# Side-chain swaps in an antibody Fv modelled against a phage tail assembly chaperone

## The starting design

The starting design was an antibody Fv, made of heavy (HC) and light (LC) variable domains, placed against a tail assembly chaperone from Caudoviricetes. All structures and binding changes here are computational predictions, not experimental observations.

Target sequence: MKITKVSALSGKTNEMDLDITEDRLLAWQNAADDDPNRFVQHAFPDLTDDEREFLITGVTQEEWDATFPPEEEDMDEADWVGR

Starting design: VH: QVQLVQSGAEVKKPGSSVKVSCKASGYAFTIQWFHWVRQAPGQGLEWIGYIYLYNGEIEYNQKFKDKATITADESTNTAYMELSSLRSEDTAVYYCARSMFGKYYWGQGTLVTVSS VL: DIQMTQSPSTLSASVGDRVTITCSASSSVNSVHWYQQKPGKAPKLLIYTTSKLMSGVPARFSGSGSGTEFTLTISSLQPDDFATYYCHQYNNGRMTFGQGTKVEVK

A model of the two together, with the target as the first chain:
Amino acid sequence: MKITKVSALSGKTNEMDLDITEDRLLAWQNAADDDPNRFVQHAFPDLTDDEREFLITGVTQEEWDATFPPEEEDMDEADWVGR
Amino acid sequence: QVQLVQSGAEVKKPGSSVKVSCKASGYAFTIQWFHWVRQAPGQGLEWIGYIYLYNGEIEYNQKFKDKATITADESTNTAYMELSSLRSEDTAVYYCARSMFGKYYWGQGTLVTVSS
Amino acid sequence: DIQMTQSPSTLSASVGDRVTITCSASSSVNSVHWYQQKPGKAPKLLIYTTSKLMSGVPARFSGSGSGTEFTLTISSLQPDDFATYYCHQYNNGRMTFGQGTKVEVK
């Protein structure tokens, strides 16, 4: 089903097509405080990490990587030796 | 740039407690998963638990549920882990790590030594 | 919880060797991450999401697998690669580590 959420990072409205039913989504959202399936990783073990994160925050991996580029060791070993 | 700086080494007596801090630099502190992991001398990595401030979610490894207490302070971008009722087998390097989308960044580690 | 089992526990190799480390999950997982750790240092993430290299990781490292079986391969071992390697299963928050594989000089 198509899920639409406002991103906690950018404030933009993001959409993702997830292979879940509305009944599964509602069951997770309404899980009791003592139900282990209140945790997204337990409720949706079949989804990817970015799909599960989208369900919580509306943040996508593309958005995250654009905002926080991978930290890079931008000096090679030759530069260190030649200092 | 994501950098984690942990508090200094501690030497503790059995039965006491210790609180380890992990200060995160950078942004988005509340929308990252914040983990604690330990490594006893000569041993492998052992997950203790996480905190996810976005929804207030905390989960512990069952082994550590009565040993560790994980908290955080959003105003200082600092995660904390308190260990109670320390025993000699709690001697280890304690790491904090933050994660998002499968990428993990680790602190430098905090050595906690428990001896009489 | 899902258990991660690495094989071998210790591997003796020479510079230039092809090294393969395996990680078996007790039930199907979406992906596995691989770390390198040297004595006195924090673990360093090499590969995330089974096969994606972290920035700055040499191309001789590769990862593959699906379901319950995953591998880390070093195509031509270099002196800097003698270390302990851990696999880890990611579940948004919960972490489960393999017991480690020490790669040591033959």

Numbering runs sequentially along each chain. Antibody residues carry HC or LC, and unprefixed residues belong to the target.

The heavy chain made most of the interface. Its CDR-H1 lay against target W64 and F68, CDR-H2 covered a stretch from F39 to T57, and CDR-H3 reached between the helices carrying E53 and W64. The light chain touched the loop around P45 and the region of P70. Each mutant was built on the running best, initially this design, and compared with it.

## HC F101->K

With HC F101->K, the Fv was expected to be a much weaker binder. The CDR-H3 phenylalanine had nestled among target D50, E53, V59, T60, Q61 and W64, whereas the lysine mutant could not be placed reliably. Despite the nearby acids, a flexible cation was probably a poor substitute for a broad, nonpolar ring.

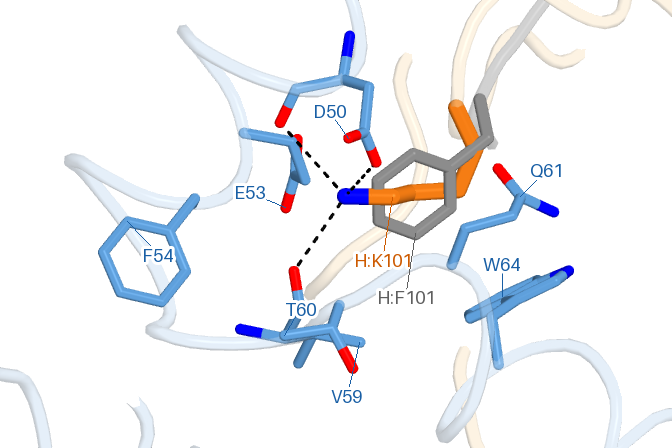
HC F101->K is shown with the old side chain in gray, the new one in orange and target residues, including D50, E53 and W64, in blue. These views use one predicted model apiece and draw its polar contacts as dashes; a bond that most other predictions lack is treated as absent in the text.

## HC K103->L + LC N30->M

The mutant HC K103->L + LC N30->M was expected to be a far weaker binder. HC K103 in CDR-H3 had formed a salt bridge with target D65, and LC N30 in CDR-L1 had hydrogen-bonded to the backbone of P45 and L47. Neither hydrophobic replacement could supply such bonds, and no dependable pose emerged. This mutant did not separate the two effects.

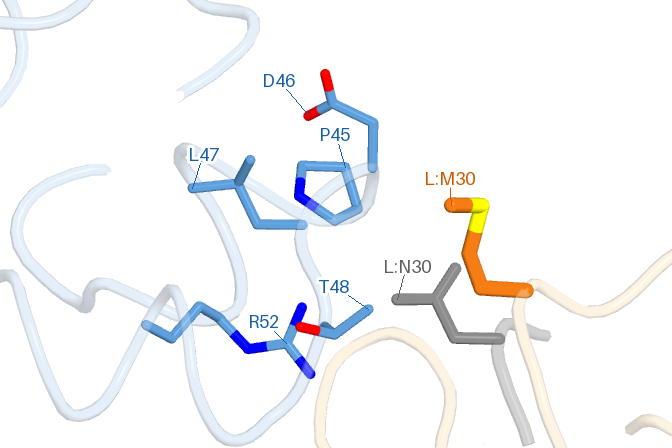
LC N30->M is shown beside target P45 through T48 and R52.

## HC Y50->Q

HC Y50->Q was expected to give a stronger binder and became the running best. The CDR-H2 tyrosine had hydrogen-bonded to target Q41, which the glutamine only grazed. Elsewhere, the backbone of LC N91 gained a hydrogen bond to R52. The smaller side chain may have let the light chain settle more favorably, outweighing the lost bond.

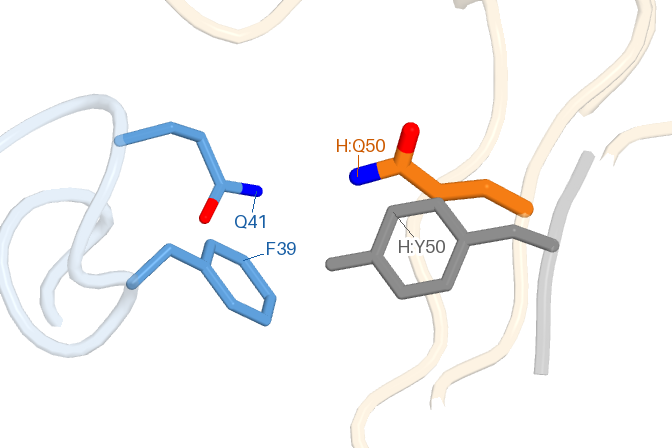
HC Y50->Q is shown with target F39 and Q41.

## LC Y90->D

LC Y90->D was expected to leave binding about the same and was not kept. The CDR-L3 tyrosine had only brushed target Q41, D49 and R52. Aspartate put a negative charge near D49, and the backbone of LC N92 lost a hydrogen bond to H42. Both looked unfavorable, so the contacts did not explain the neutral result.

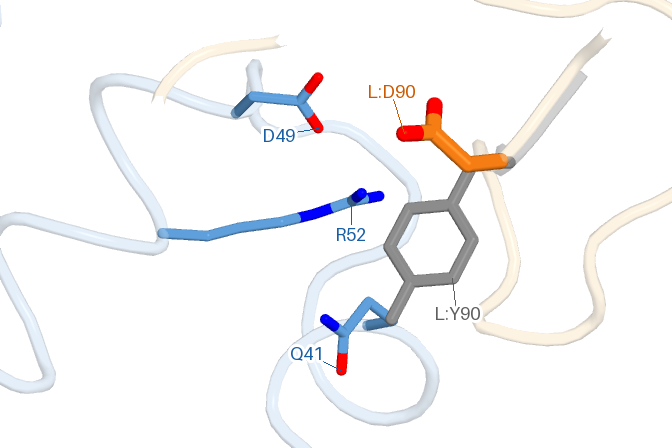
LC Y90->D is shown with target Q41, D49 and R52.

## HC Y52->G

The HC Y52->G mutant was expected to be a much weaker binder. This CDR-H2 tyrosine had hydrogen-bonded to target E53 and leaned against I56. Glycine offered no side chain for either role and may also have loosened the loop. The complex could not be modelled with confidence.

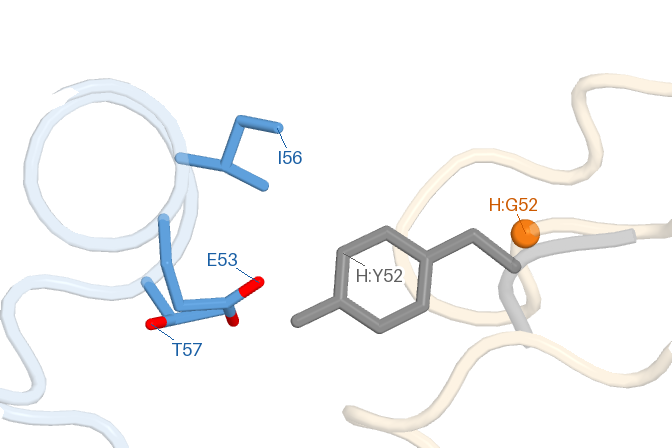
HC Y52->G is shown with target E53, I56 and T57.

## HC M100->A + LC Y90->D

A far weaker binder was expected from HC M100->A + LC Y90->D. The CDR-H3 methionine had touched both target E53 and W64, but alanine reached only W64. LC D90 again sat near the similarly charged D49. Because that swap alone had been neutral, the shortened methionine was the likelier cause, suggesting that its reach across the site mattered.

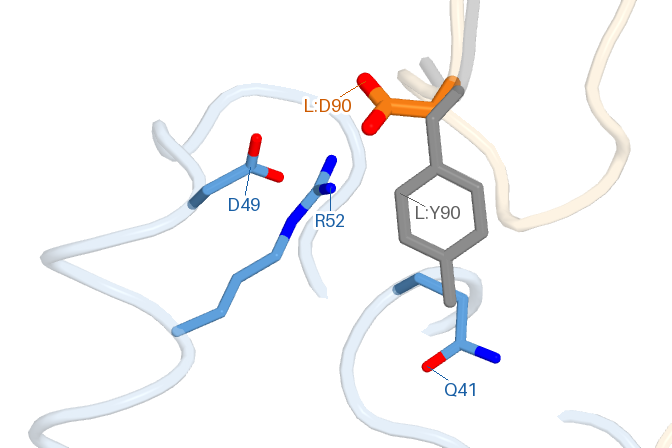
LC Y90->D is shown near target Q41, D49 and R52.

## HC Y54->F + LC N91->S

For HC Y54->F + LC N91->S, expected binding was essentially unchanged, and neither swap was retained. Phenylalanine in CDR-H2 preserved the tyrosine's contacts with target A8, I56 and T57, so the hydroxyl appeared dispensable. Serine in CDR-L3 kept the hydrogen bond to R52, which came from the antibody backbone and did not require asparagine.

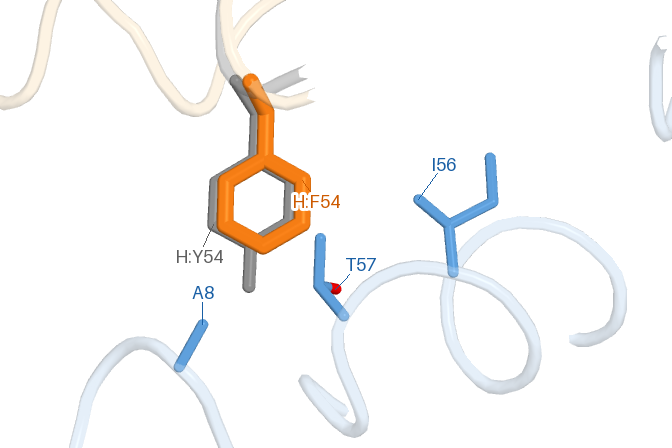
HC Y54->F is shown against target A8, I56 and T57.

## HC Y52->P

HC Y52->P was expected to produce a much weaker binder, and no trustworthy pose was found. Like glycine, proline could neither donate a hydrogen bond to target E53 nor present an aromatic face to I56. Similar results from a flexible and a rigid replacement pointed to the missing tyrosine side chain as the common cause.

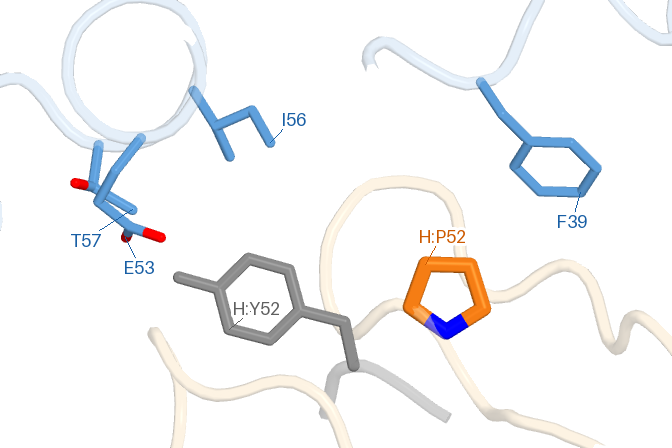
HC Y52->P is shown with target F39, E53, I56 and T57.

## HC Q50->Y + HC E57->D

The CDR-H2 pair HC Q50->Y + HC E57->D was expected to be a weaker binder. The restored tyrosine regained its hydrogen bond to target Q41, and the shorter acid still touched F39, but the pose shifted. HC E59 lost its packing against H42, and LC N30 lost its bond to the P45 backbone. LC S55 and LC Y90 gained contacts with M75 and D49, respectively, while LC N91 exchanged its backbone bond to R52 for a side-chain one. Undoing the earlier favorable swap may have been enough to explain the decline, leaving the role of HC D57 unresolved.

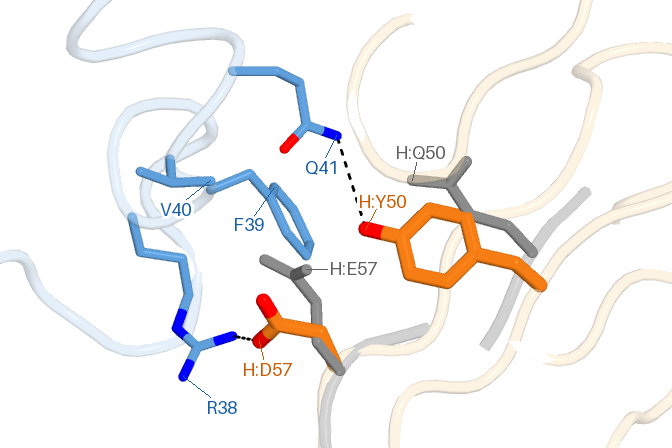
HC Q50->Y + HC E57->D is shown with target R38 through Q41.

## HC Y27->N + HC Q32->E

With HC Y27->N + HC Q32->E in CDR-H1, the design was expected to be a weaker binder. Asparagine still touched target F68, glutamate still touched W64, and LC N30 gained a hydrogen bond to the D46 backbone. These contacts did not account for the decline. A smaller surface against F68 or added negative charge near an acidic target could have contributed.

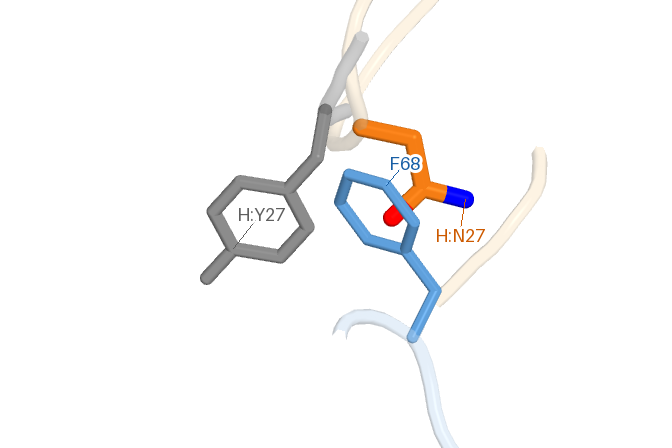
HC Y27->N is shown beside target F68.

## HC E59->P + HC Y105->T

HC E59->P + HC Y105->T was expected to be a far weaker binder and yielded no reliable complex. The CDR-H2 glutamate had hydrogen-bonded to target Q41 and H42 and rested against F39 and H42. Proline could not reproduce those bonds and might have distorted the strand. HC Y105 had no consistent target contact but could have supported CDR-H3, so neither swap could be singled out.

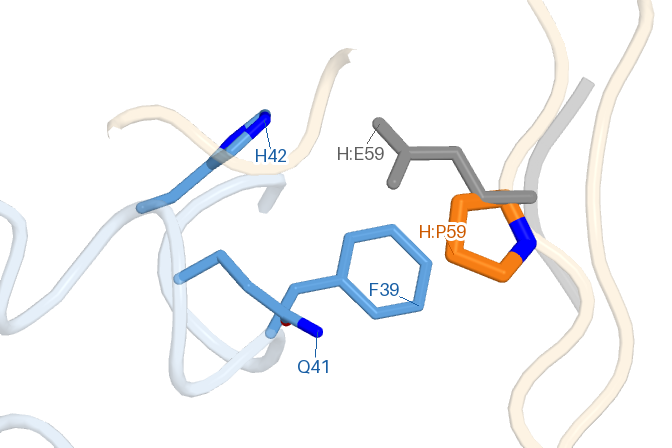
HC E59->P is shown with target F39, Q41 and H42.

## HC Y52->F + HC G102->L

The combination HC Y52->F + HC G102->L was expected to be a much weaker binder, with its placement left uncertain. Phenylalanine retained the ring that had met target I56 but lacked the hydroxyl that had bonded to E53. Leucine added bulk in CDR-H3 where glycine had just skimmed D49. The lost bond, crowding or both could have been responsible.

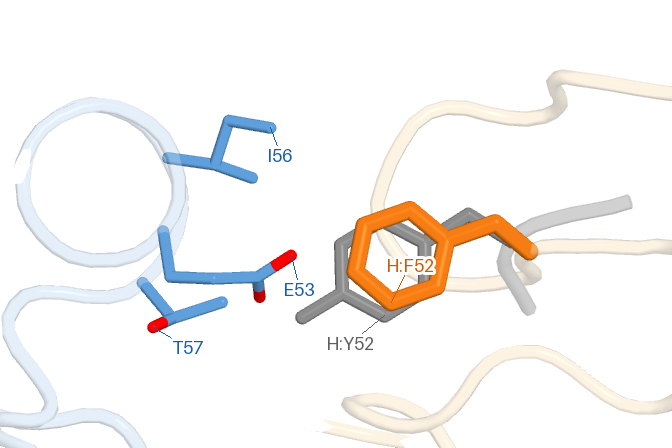
HC Y52->F is shown with target E53, I56 and T57.

## HC F101->H

HC F101->H was expected to make a far weaker binder. Histidine stayed against target D50, T60, Q61 and W64 and formed hydrogen bonds with D50, E53, T60 and Q61, some through backbone atoms. However, the pose moved, the V59 contact passed to HC M100, and HC Y52 lost its bond to E53. Together with the lysine result, this suggested that the pocket preferred a nonpolar ring to extra polar bonds, which must first pay the cost of displacing water.

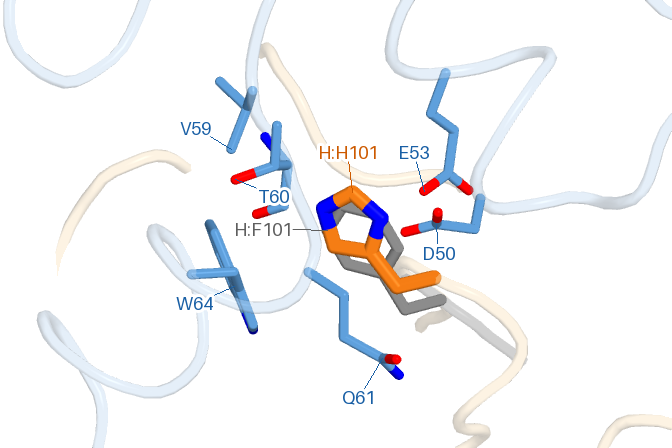
HC F101->H is shown among target D50, E53, V59, T60, Q61 and W64.

## HC Y54->K

A much weaker binder was expected with HC Y54->K, for which no convincing pose was obtained. The tyrosine had covered target A8, I56 and T57, a largely nonpolar patch without an acid to pair with lysine. Since phenylalanine had been tolerated, the ring was probably what this position needed.

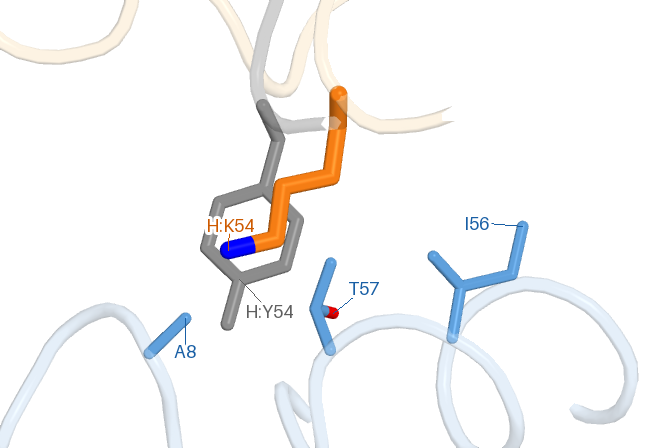
HC Y54->K is shown with target A8, I56 and T57.

## LC N30->V + LC Y90->D

LC N30->V + LC Y90->D was expected to be a stronger binder, and both swaps entered the running best. Valine gave up the asparagine's hydrogen bond to the target P45 backbone and instead fitted against D46 and T48. LC D90 again lay near D49. As the aspartate alone had been neutral, the gain probably came from the compact valine meeting this loop, although the swaps may have cooperated.

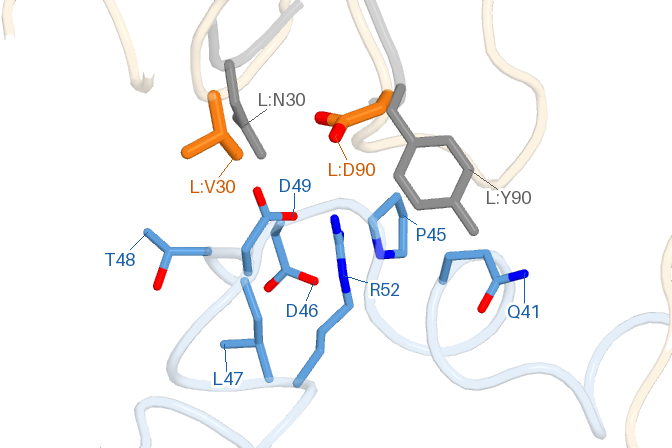
LC N30->V + LC Y90->D is shown with target Q41, P45 through D49 and R52.

## LC Y48->N

The framework swap LC Y48->N was expected to give a far weaker binder. The tyrosine had made only glancing contact with target Q61, and asparagine made no lasting contact. LC V30 lost its contact with T48, while LC R94 gained one with H42. These small changes hardly explained so large an effect, and the ring may instead have braced neighboring antibody loops.

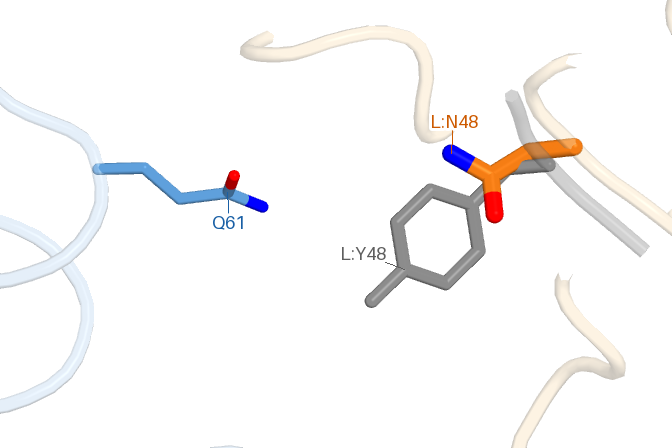
LC Y48->N is shown near target Q61.

## HC K103->M

With HC K103->M, the Fv was expected to be a much weaker binder and could not be positioned with confidence. Methionine resembled lysine in shape but lacked the charge for a salt bridge to target D65. This single swap pointed to the importance of that charge and suggested that the earlier leucine could have weakened its double mutant unaided.

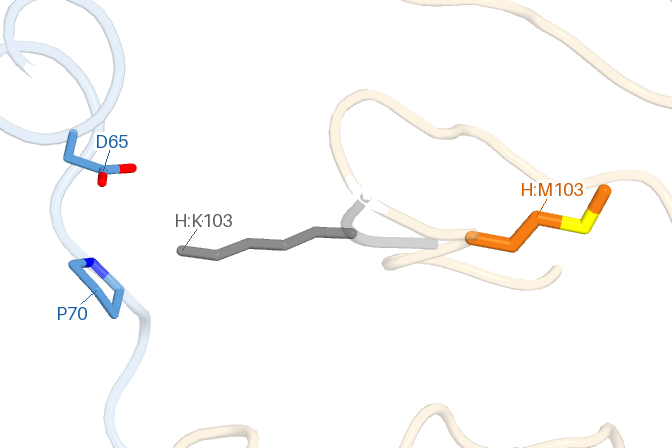
HC K103->M is shown laid onto the earlier design's pose, with target D65 and P70.

## HC K103->R

HC K103->R was expected to yield a stronger binder and became the running best. Arginine preserved the salt bridge to target D65, and HC Y27 gained a contact with W64. The longer side chain and broad guanidinium group may have met the carboxylate with better geometry, allowing CDR-H1 to sit closer.

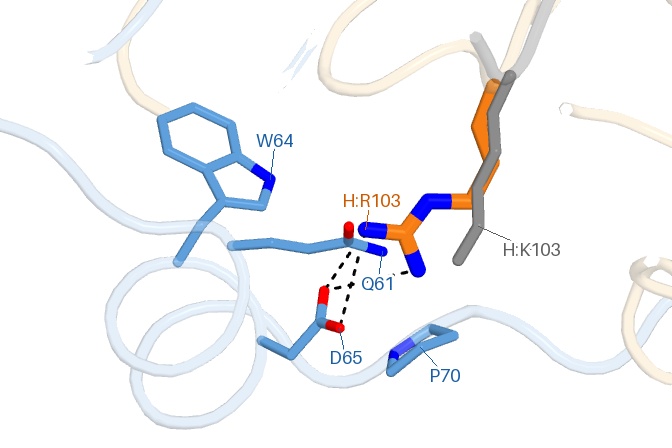
HC K103->R is shown with target Q61, W64, D65 and P70.

## The final design

The best design overall carried HC Y50->Q + HC K103->R + LC N30->V + LC Y90->D. It was expected to be a much stronger binder than the starting Fv, and its interface was modelled with confidence.

Final design: VH: QVQLVQSGAEVKKPGSSVKVSCKASGYAFTIQWFHWVRQAPGQGLEWIGQIYLYNGEIEYNQKFKDKATITADESTNTAYMELSSLRSEDTAVYYCARSMFGRYYWGQGTLVTVSS VL: DIQMTQSPSTLSASVGDRVTITCSASSSVVSVHWYQQKPGKAPKLLIYTTSKLMSGVPARFSGSGSGTEFTLTISSLQPDDFATYYCHQDNNGRMTFGQGTKVEVK

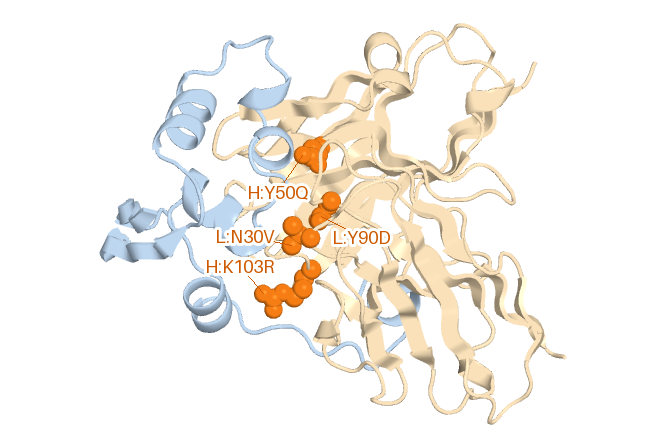
The whole final complex is shown with the target in pale blue, the antibody in pale orange and the side chains that differ from the start as orange spheres.

## What this target wants from a binder

The predictions favored a nonpolar core in CDR-H3, with phenylalanine at HC 101 between target E53 and W64 and a long side chain such as methionine at HC 100. Beside it, HC 103 needed a positive charge for D65, with arginine preferred to lysine. In CDR-H2, they favored tyrosine at HC 52 for E53 and I56, and an aromatic ring at HC 54 over A8, I56 and T57. Glutamine was preferred to tyrosine at HC 50, and tyrosine to asparagine at LC 48 despite its scant contact.

Evidence from paired swaps was less direct, but supported valine at LC 30 and keeping HC Y27, HC Q32, HC E59 and HC G102. LC 90 and LC 91 appeared more tolerant.

The predictions argued against lysine at either HC 54 or HC 101, even on this acidic target, and against removing the charge facing D65 or stripping the side chain from HC 52. Extra hydrogen bonds were no guarantee of better predicted binding, especially when they came with a less hydrophobic core and a shifted pose.